The starting nanobody covers a largely helical surface of the putative addiction module antidote protein from Lysobacter pythonis, where nonpolar side chains lie beside acidic ones. All structures and outcomes here are computed by a model, and none has been tested experimentally.

Target: MAGAFETDDSGFITRAKDLTQSGQAIADFMAGVFETNDSGFITRALGVVTRAKGMTRIAHETGLSQEQLCSSFNEDGNPTLRTMRVVMKALGIELTAKTAATH

Starting nanobody: QVKLQESGGGLVQPGESLTLSCAVSVRISDLSLIGWYRQAPGKQREMVASIFSTGMIYYLDSVKGRFTVSRDNTKNTVKLQMNSLKPEDTAIYYCNAFLLRGGSGYHYWGQGTQVTVSS

Modelled complex:
């Protein structure tokens, strides 16, 4: 099956070349993740993307240590907005807003 | 345009199981997310279980361990296995797809299928 999934330590099935091949792939994934409105899931997903892009590279680009990235971007992490912003910028994605659905 | 058609809802007793199925008109691999929402009377619609473009899966806390979402890219179907059903799982369940088009995100919805767990 073309959609067969292999999970890693986070239950995330990663096709590393998909995430590393384009910023659009990261944006497509994260756009869906943001629809959860679940902060723990969002931080965990950002952790997965950060690991796929290279923890050392992202740490260097953001000025954060690898330890800070790991602690901020797991299910229990609570990064500051500034930390979210600089990491997302390093991943090539931006924050945006939309109206909430109404009845 | 993405078309979604649910099936498999019904009336069951607490503790029983149901399998919901959703036929999808486009390649599931092209979607940012595919999955299931539910809406109970008087409550806001909530995401229950979804599969993302990377294969990562989300579950609502109250269904984790009881519900399993899966997809079959060859048949273009998504399934929700619902085990150990409880009265609070009673709702209309909607298949949902989400993707970016031209930088904007769009949700597509099925018609919904009723799941009723009688006490």
């Amino acid at each position: 099956m073309a959609g067969a999934f292999e999970t890693d330590d986070s239950g995330f099935i990663t096709r590393a070349k998909d995430l590393t091949q384009s910023g659009q792939a990261i944006a497509d994934f994260m756009a869906g993740v943001f629809e959860t409105n679940d902060s723990g899931f969002i931080t965990r997903a950002l952790g997965v993307v950060t690991r796929a892009k290279g923890m050392t590279r992202i740490a260097h680009e953001t000025g954060l240590s690898q330890e800070q990235l790991c602690s901020s971007f797991n299910e229990d992490g609570n990064p500051t907005l500034r930390t979210m912003r600089v990491v997302m910028k390093a991943l090539g994605i931006e924050l945006t807003a939309k109206t909430a659905a109404t009845h | 345009q993405v078309k979604l058609q649910e099936s498999g809802g019904g009336l069951v007793q607490p503790g029983e199981s149901l399998t919901l199925s959703c036929a999808v008109s486009v390649r599931i691999s092209d979607l940012s997310l595919i999955g299931w929402y539910r809406q109970a009377p008087g409550k806001q619609r909530e995401m229950v279980a979804s599969i993302f473009s990377t294969g990562m899966i989300y579950y609502l806390d109250s269904v984790k361990g009881r519900f399993t979402v899966s997809r079959d890219n060859t048949k273009n179907t998504v399934k929700l296995q619902m085990n150990s059903l409880k009265p609070e799982d009673t709702a209309i369940y909607y298949c949902n797809a989400f993707l970016l088009r031209g930088g904007s995100g769009y949700h597509y919805w099925g018609q919904g299928t009723q799941v009723t767990v009688s006490s």

Numbering runs sequentially along each chain, without an antibody scheme. Mutations are always in the binder, and the residues they contact belong to the target. Each design is built from, and compared with, the best design so far.

## Design 1

What do L99R and L100V do in CDR3? L99 has no lasting contact, while L100 rests on the target's A27, D28 and A31.

Prediction: The design ranks better, and both mutations are carried forward. V100 keeps only D28, and R99 finds no regular partner, so the contacts do not explain the gain.

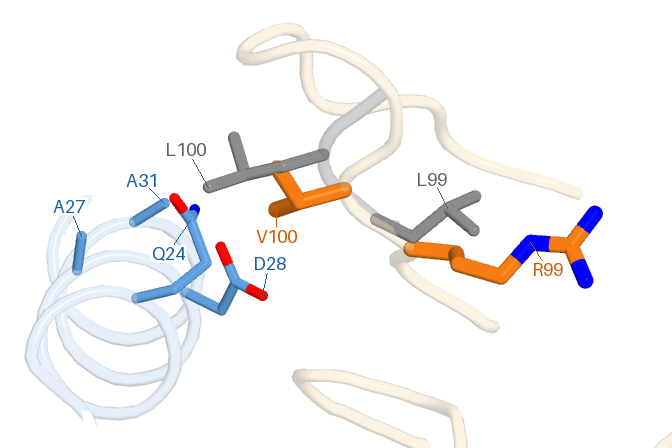
L100V and L99R near the target's A27, D28 and A31, with old side chains gray, new ones orange and target residues blue. Only one of the repeated predictions is pictured each time, with dashes for its possible hydrogen bonds; only those that persist from model to model count as bonds in the text.

## Design 2

How do I57Y and Y59F fare in CDR2? I57 grazes the target's F41 and R44, and Y59 has no regular partner.

Prediction: A loss, so both are dropped. The backbone of Y57 hydrogen-bonds to R44, but the binder moves, perhaps to accommodate the larger ring.

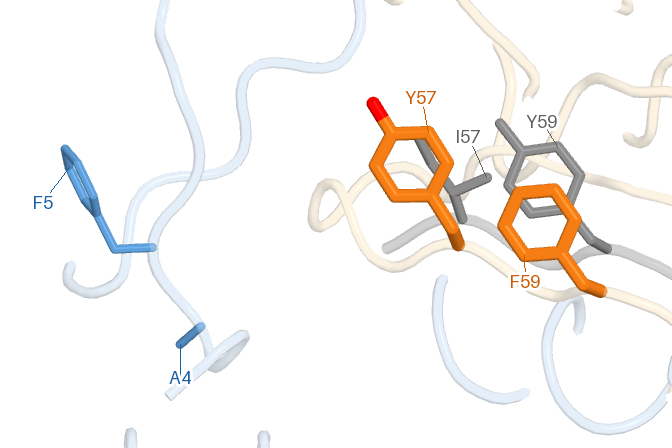
I57Y and Y59F with the target's A4 and F5.

## Design 3

L33 in CDR1 touches the target's G32, and Y58 in CDR2 lies against T36, D38 and F41. What follows from L33R and Y58H?

Prediction: The pair ranks worse and is discarded. R33 forms a salt bridge with E35 and a hydrogen bond to G32's backbone, while H58 adds a hydrogen bond to D38. These may not repay the losses elsewhere, including binder S32's bond to D28 and binder F52's contact with T36.

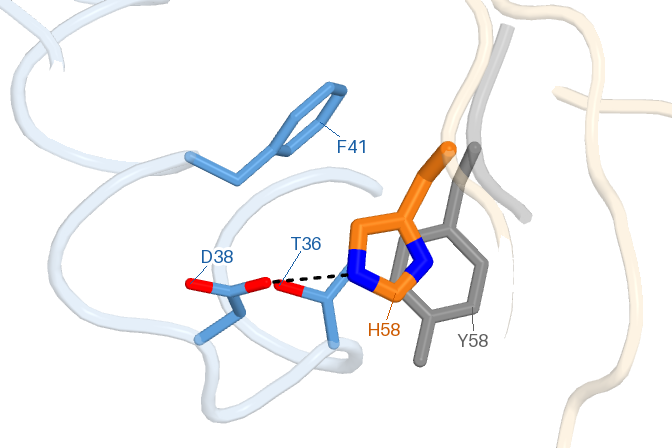
Y58H beside the target's T36, D38 and F41.

## Design 4

What about S53L and G55P in CDR2, where S53 brushes the target's F29 and G55 brushes F12?

Prediction: A large loss, and neither stays. L53 reaches R15, L19, F29 and V48, but the binder is displaced and CDR1 loses its hold on D28 and G32. The loop may need glycine's backbone freedom.

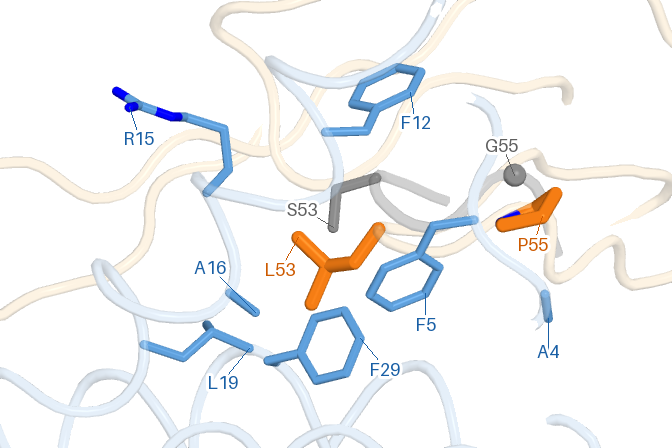
S53L and G55P near the target's F12, L19 and F29, with the old binder overlaid on the new pose.

## Design 5

Binder Y59 has no lasting contact, whereas F98 in CDR3 covers the target's A31, G32 and E35. How does Y59W with F98M rank?

Prediction: Far worse, and it is set aside. The model cannot place the binder reliably, leaving no contacts to interpret.

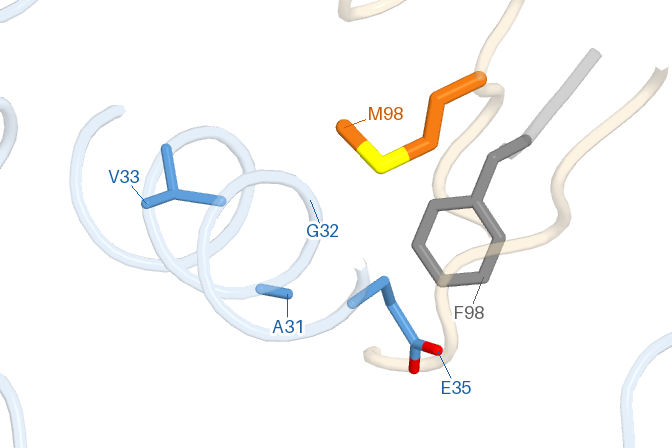
F98M with the target's A31, G32 and E35.

## Design 6

What happens with G55I and M56E? G55 skims the target's F12, and M56, also in CDR2, lies among F29, F41, R44, A45 and V48.

Prediction: The design ranks far worse and is dropped. The binder docks differently, with I55 against L19, V48 and A52, and E56 touching V48 and pairing with R51. A carboxylate probably suits methionine's mostly nonpolar site poorly, though losing glycine may also matter.

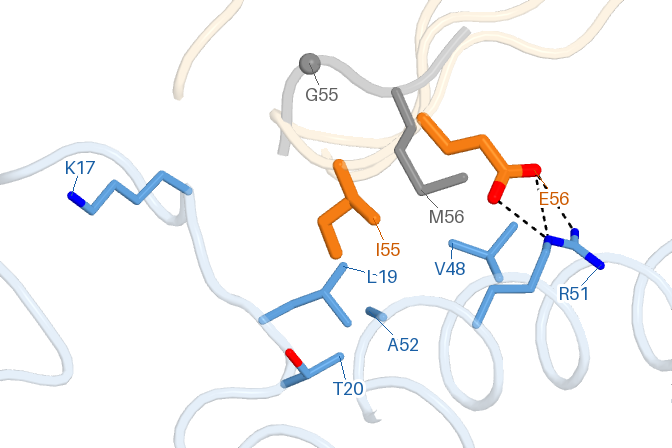
M56E and G55I near the target's L19, V48 and R51, with the old binder overlaid on the new pose.

## Design 7

Y58 meets the target's T36, D38 and F41, and F98 meets A31, G32 and E35. What do Y58E and F98L bring?

Prediction: A large loss, so neither is kept. No dependable binding arrangement emerges. Two rings disappear at once, and glutamate at 58 might be repelled by D38.

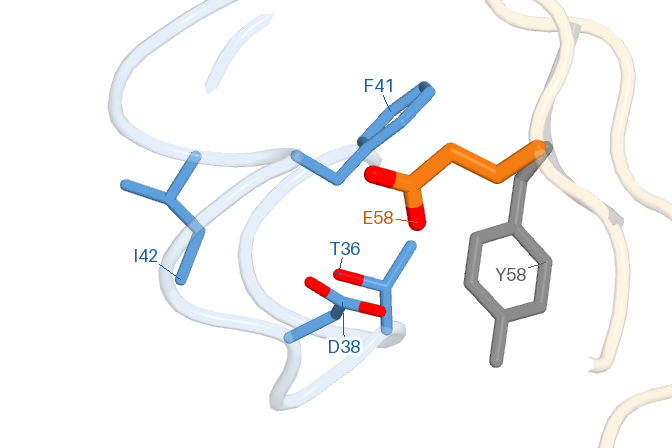
Y58E near the target's T36, D38 and F41, with the variant overlaid on the earlier pose.

## Design 8

T54 in CDR2 touches the target's L19 and F29, while F98 lies over A31, G32 and E35. How do T54I and F98R fare?

Prediction: A gain, and both are carried forward. The binder settles slightly differently. I54 adds contacts with R15 and A16, plus a backbone hydrogen bond to R15. R98 retains A31 and G32, bonds to D28's backbone and forms a salt bridge with E35. Either better nonpolar filling or charge pairing could outweigh the costs, which include binder S32 releasing D28 and binder D61 approaching the like-charged D38.

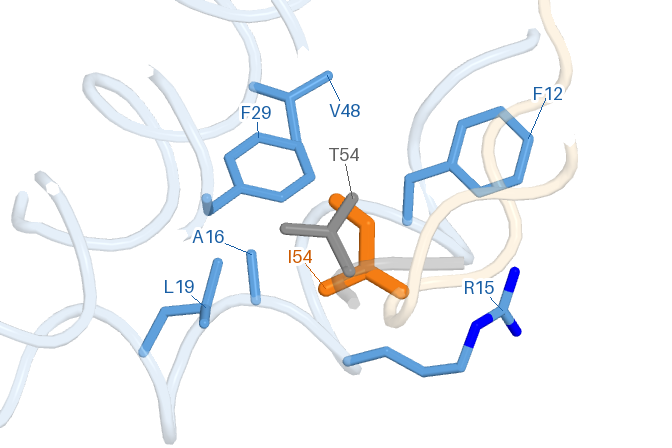
T54I among the target's R15, A16, L19 and F29.

## Design 9

What is the effect of I54W and V100I? I54 sits among the target's R15, A16, L19 and F29, and V100 rests on D28.

Prediction: This ranks far worse and is discarded. W54 reaches V48 but gives up R15 and A16, and I100 only grazes D28. The binder moves, drawing R98 off A31 and G32. Tryptophan may be too bulky here.

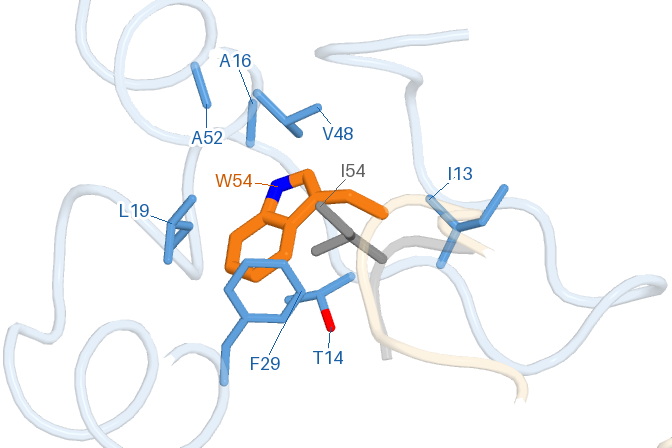
I54W near the target's A16, L19 and F29, with the old binder overlaid on the new pose.

## Design 10

F52 in CDR2 covers the target's F29, G32, V33, T36 and F41, while R98 engages D28, A31, G32 and E35. What do F52Y and R98E do?

Prediction: They bring a large loss and are dropped. Y52 bonds to G32's backbone but leaves T36. E98 puts a negative charge beside E35, so repulsion replacing attraction is a likely cause.

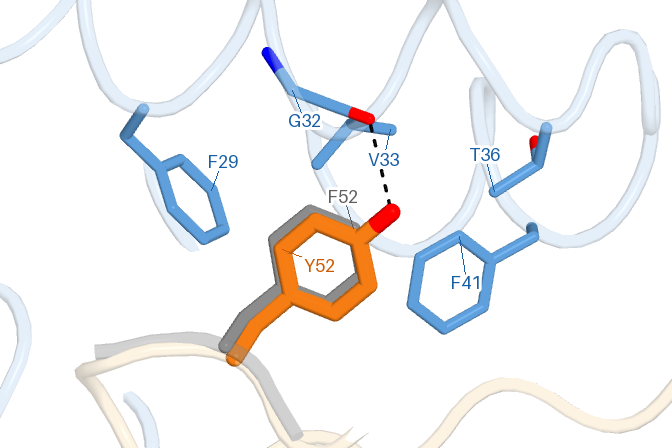
F52Y against the target's F29, G32, V33 and F41.

## Design 11

How does I54F with M56L compare? I54 contacts the target's R15, A16, L19 and F29, and M56 spans F12, F41, R44, A45 and V48.

Prediction: It ranks far worse, and neither stays. F54 trades R15 and A16 for T20, V48, V49 and A52, while L56 loses F12 and V48. The ring may be forcing the accompanying shift, in which binder R98 loses its salt bridge.

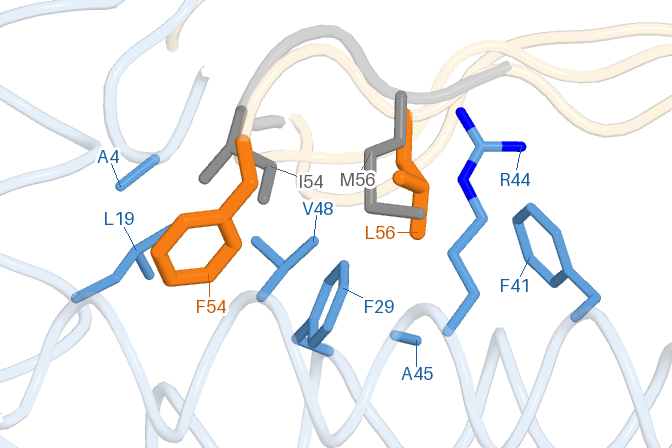
I54F and M56L near the target's L19, F29 and F41, with the old binder overlaid on the new pose.

## Design 12

L33 now only brushes the target's G32, and I54 lies against R15, A16, L19 and F29. What comes of L33I and I54V?

Prediction: A loss, so the pair is set aside. I33 sits against G32, while binder R98 loses G32 and its bond to D28. V54 keeps the bond to R15 but misses L19, suggesting valine is too short.

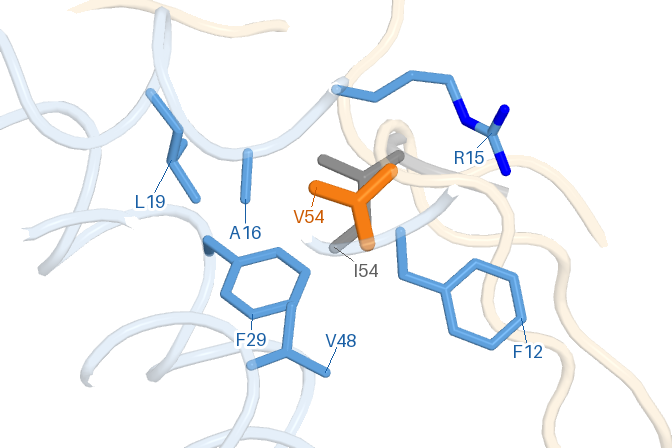
I54V with the target's R15, A16, L19 and F29.

## Design 13

What about M56W and Y58Q? M56 reaches the target's F12, F41, R44, A45 and V48, and Y58 covers T36, D38 and F41.

Prediction: The design ranks far worse and is dropped. Its placement is too uncertain to read, though disturbing both of these contacts with F41 is a plausible cause.

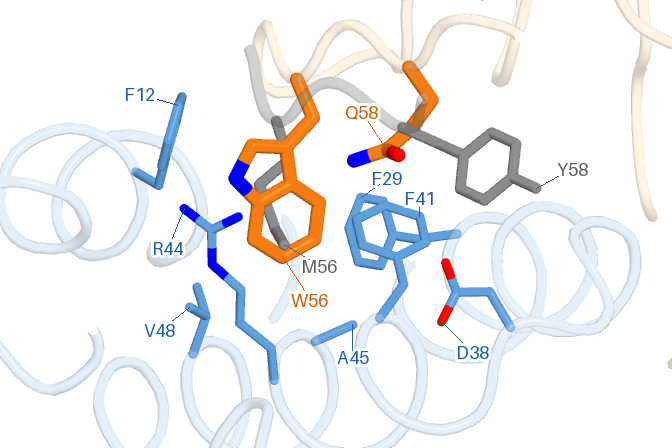
M56W and Y58Q around the target's D38, F41 and R44.

## Design 14

L33 skims the target's G32, and I57 skims F41. How do L33S and I57M fare?

Prediction: The design ranks better, and both are carried forward. S33 has no lasting contact and M57 still only skims F41, so the contacts offer no clear explanation.

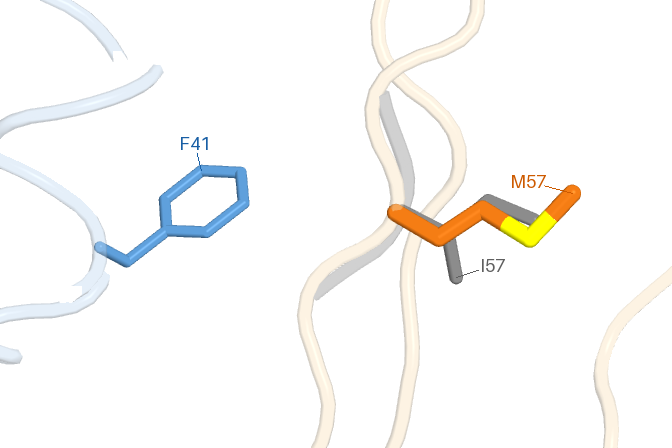
I57M beside the target's F41.

## Design 15

What do M57I and G102S do, given that M57 grazes the target's F41 and G102 in CDR3 has no regular partner?

Prediction: The ranking is essentially unchanged, and the best design so far stands. I57 also grazes F41, and S102 finds no partner. This hints that L33S mattered more than I57M, although G102S clouds the comparison.

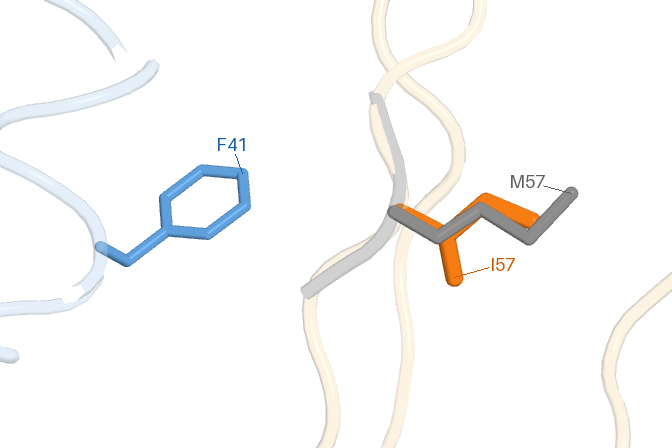
M57I beside the target's F41.

## Design 16

S53 lightly touches the target's F29, as G55 does F12 and R15. What follows from S53H and G55A?

Prediction: A large loss, and both are discarded. H53 meets F12, I13 and F29 and bonds to I13's backbone, but binder I54 loses its bond to R15, and binder R98 nears the target's like-charged K98. Larger residues may distort this loop.

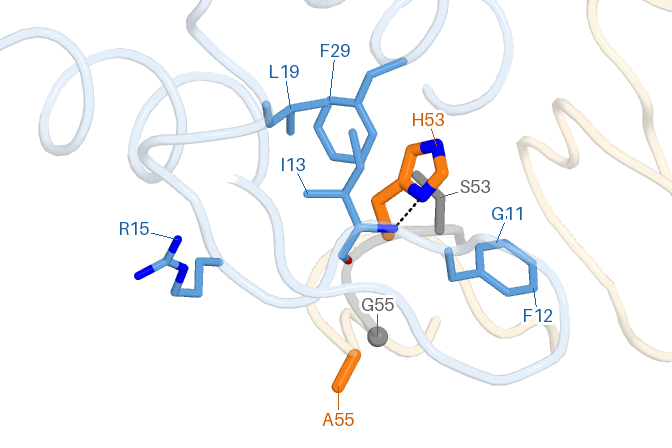
S53H and G55A near the target's F12, I13, R15 and F29.

## Design 17

How does M56L with H107Y rank? M56 contacts the target's F12, F41, R44, A45 and V48, and H107 in CDR3 hydrogen-bonds to E35.

Prediction: Worse, so neither is kept. Y107 preserves the bond and leans against E35, but L56 misses V48, possibly for lack of methionine's reach.

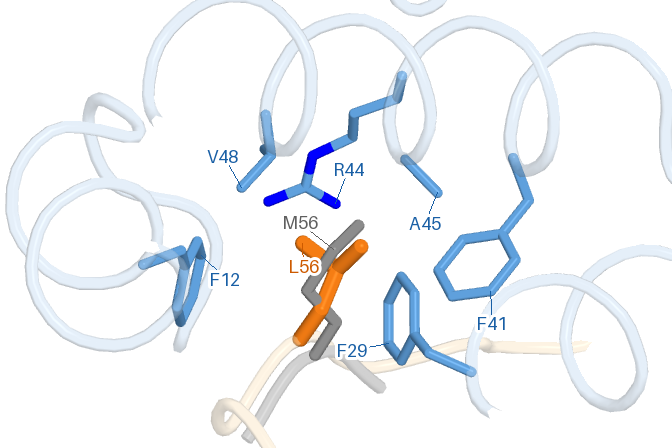
M56L among the target's F12, F41, A45 and V48.

## What this target wants

Design 14 is the overall best, carrying L33S, T54I, I57M, F98R, L99R and L100V. It shows a large predicted gain over the start, with a confidently modelled interface.

Final nanobody: QVKLQESGGGLVQPGESLTLSCAVSVRISDLSSIGWYRQAPGKQREMVASIFSIGMMYYLDSVKGRFTVSRDNTKNTVKLQMNSLKPEDTAIYYCNARRVRGGSGYHYWGQGTQVTVSS

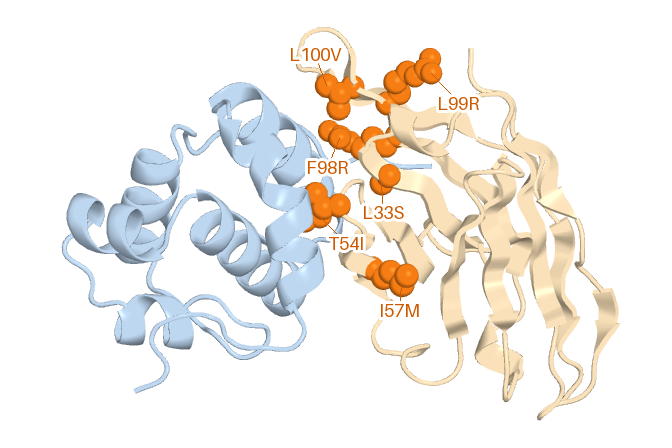
The whole final complex, with the target pale blue, the binder pale orange and side chains that differ from the start as orange spheres.

Mutations came in pairs, so each position's preference is an inference. In CDR2, the predictions favor nonpolar side chains of fitting size: F52 over the target's G32, V33, T36 and F41; I54 against R15, A16, L19 and F29; and flexible M56 reaching F12, F41, A45 and V48. Aromatic Y58 covers T36, D38 and F41.

In CDR3, they favor partners for the target's acidic residues: R98 pairing with E35 and bonding to D28's backbone, H107 bonding to E35, and V100 resting on D28. Serine appears to suit binder position 33, while 57 accepts isoleucine or methionine.

The predictions argue against rings at binder position 54, enlarging S53 or G55, replacing M56 or Y58, and glutamate at 56, 58 or 98. They also disfavor new contacts won by displacing those that already hold these loops on the target.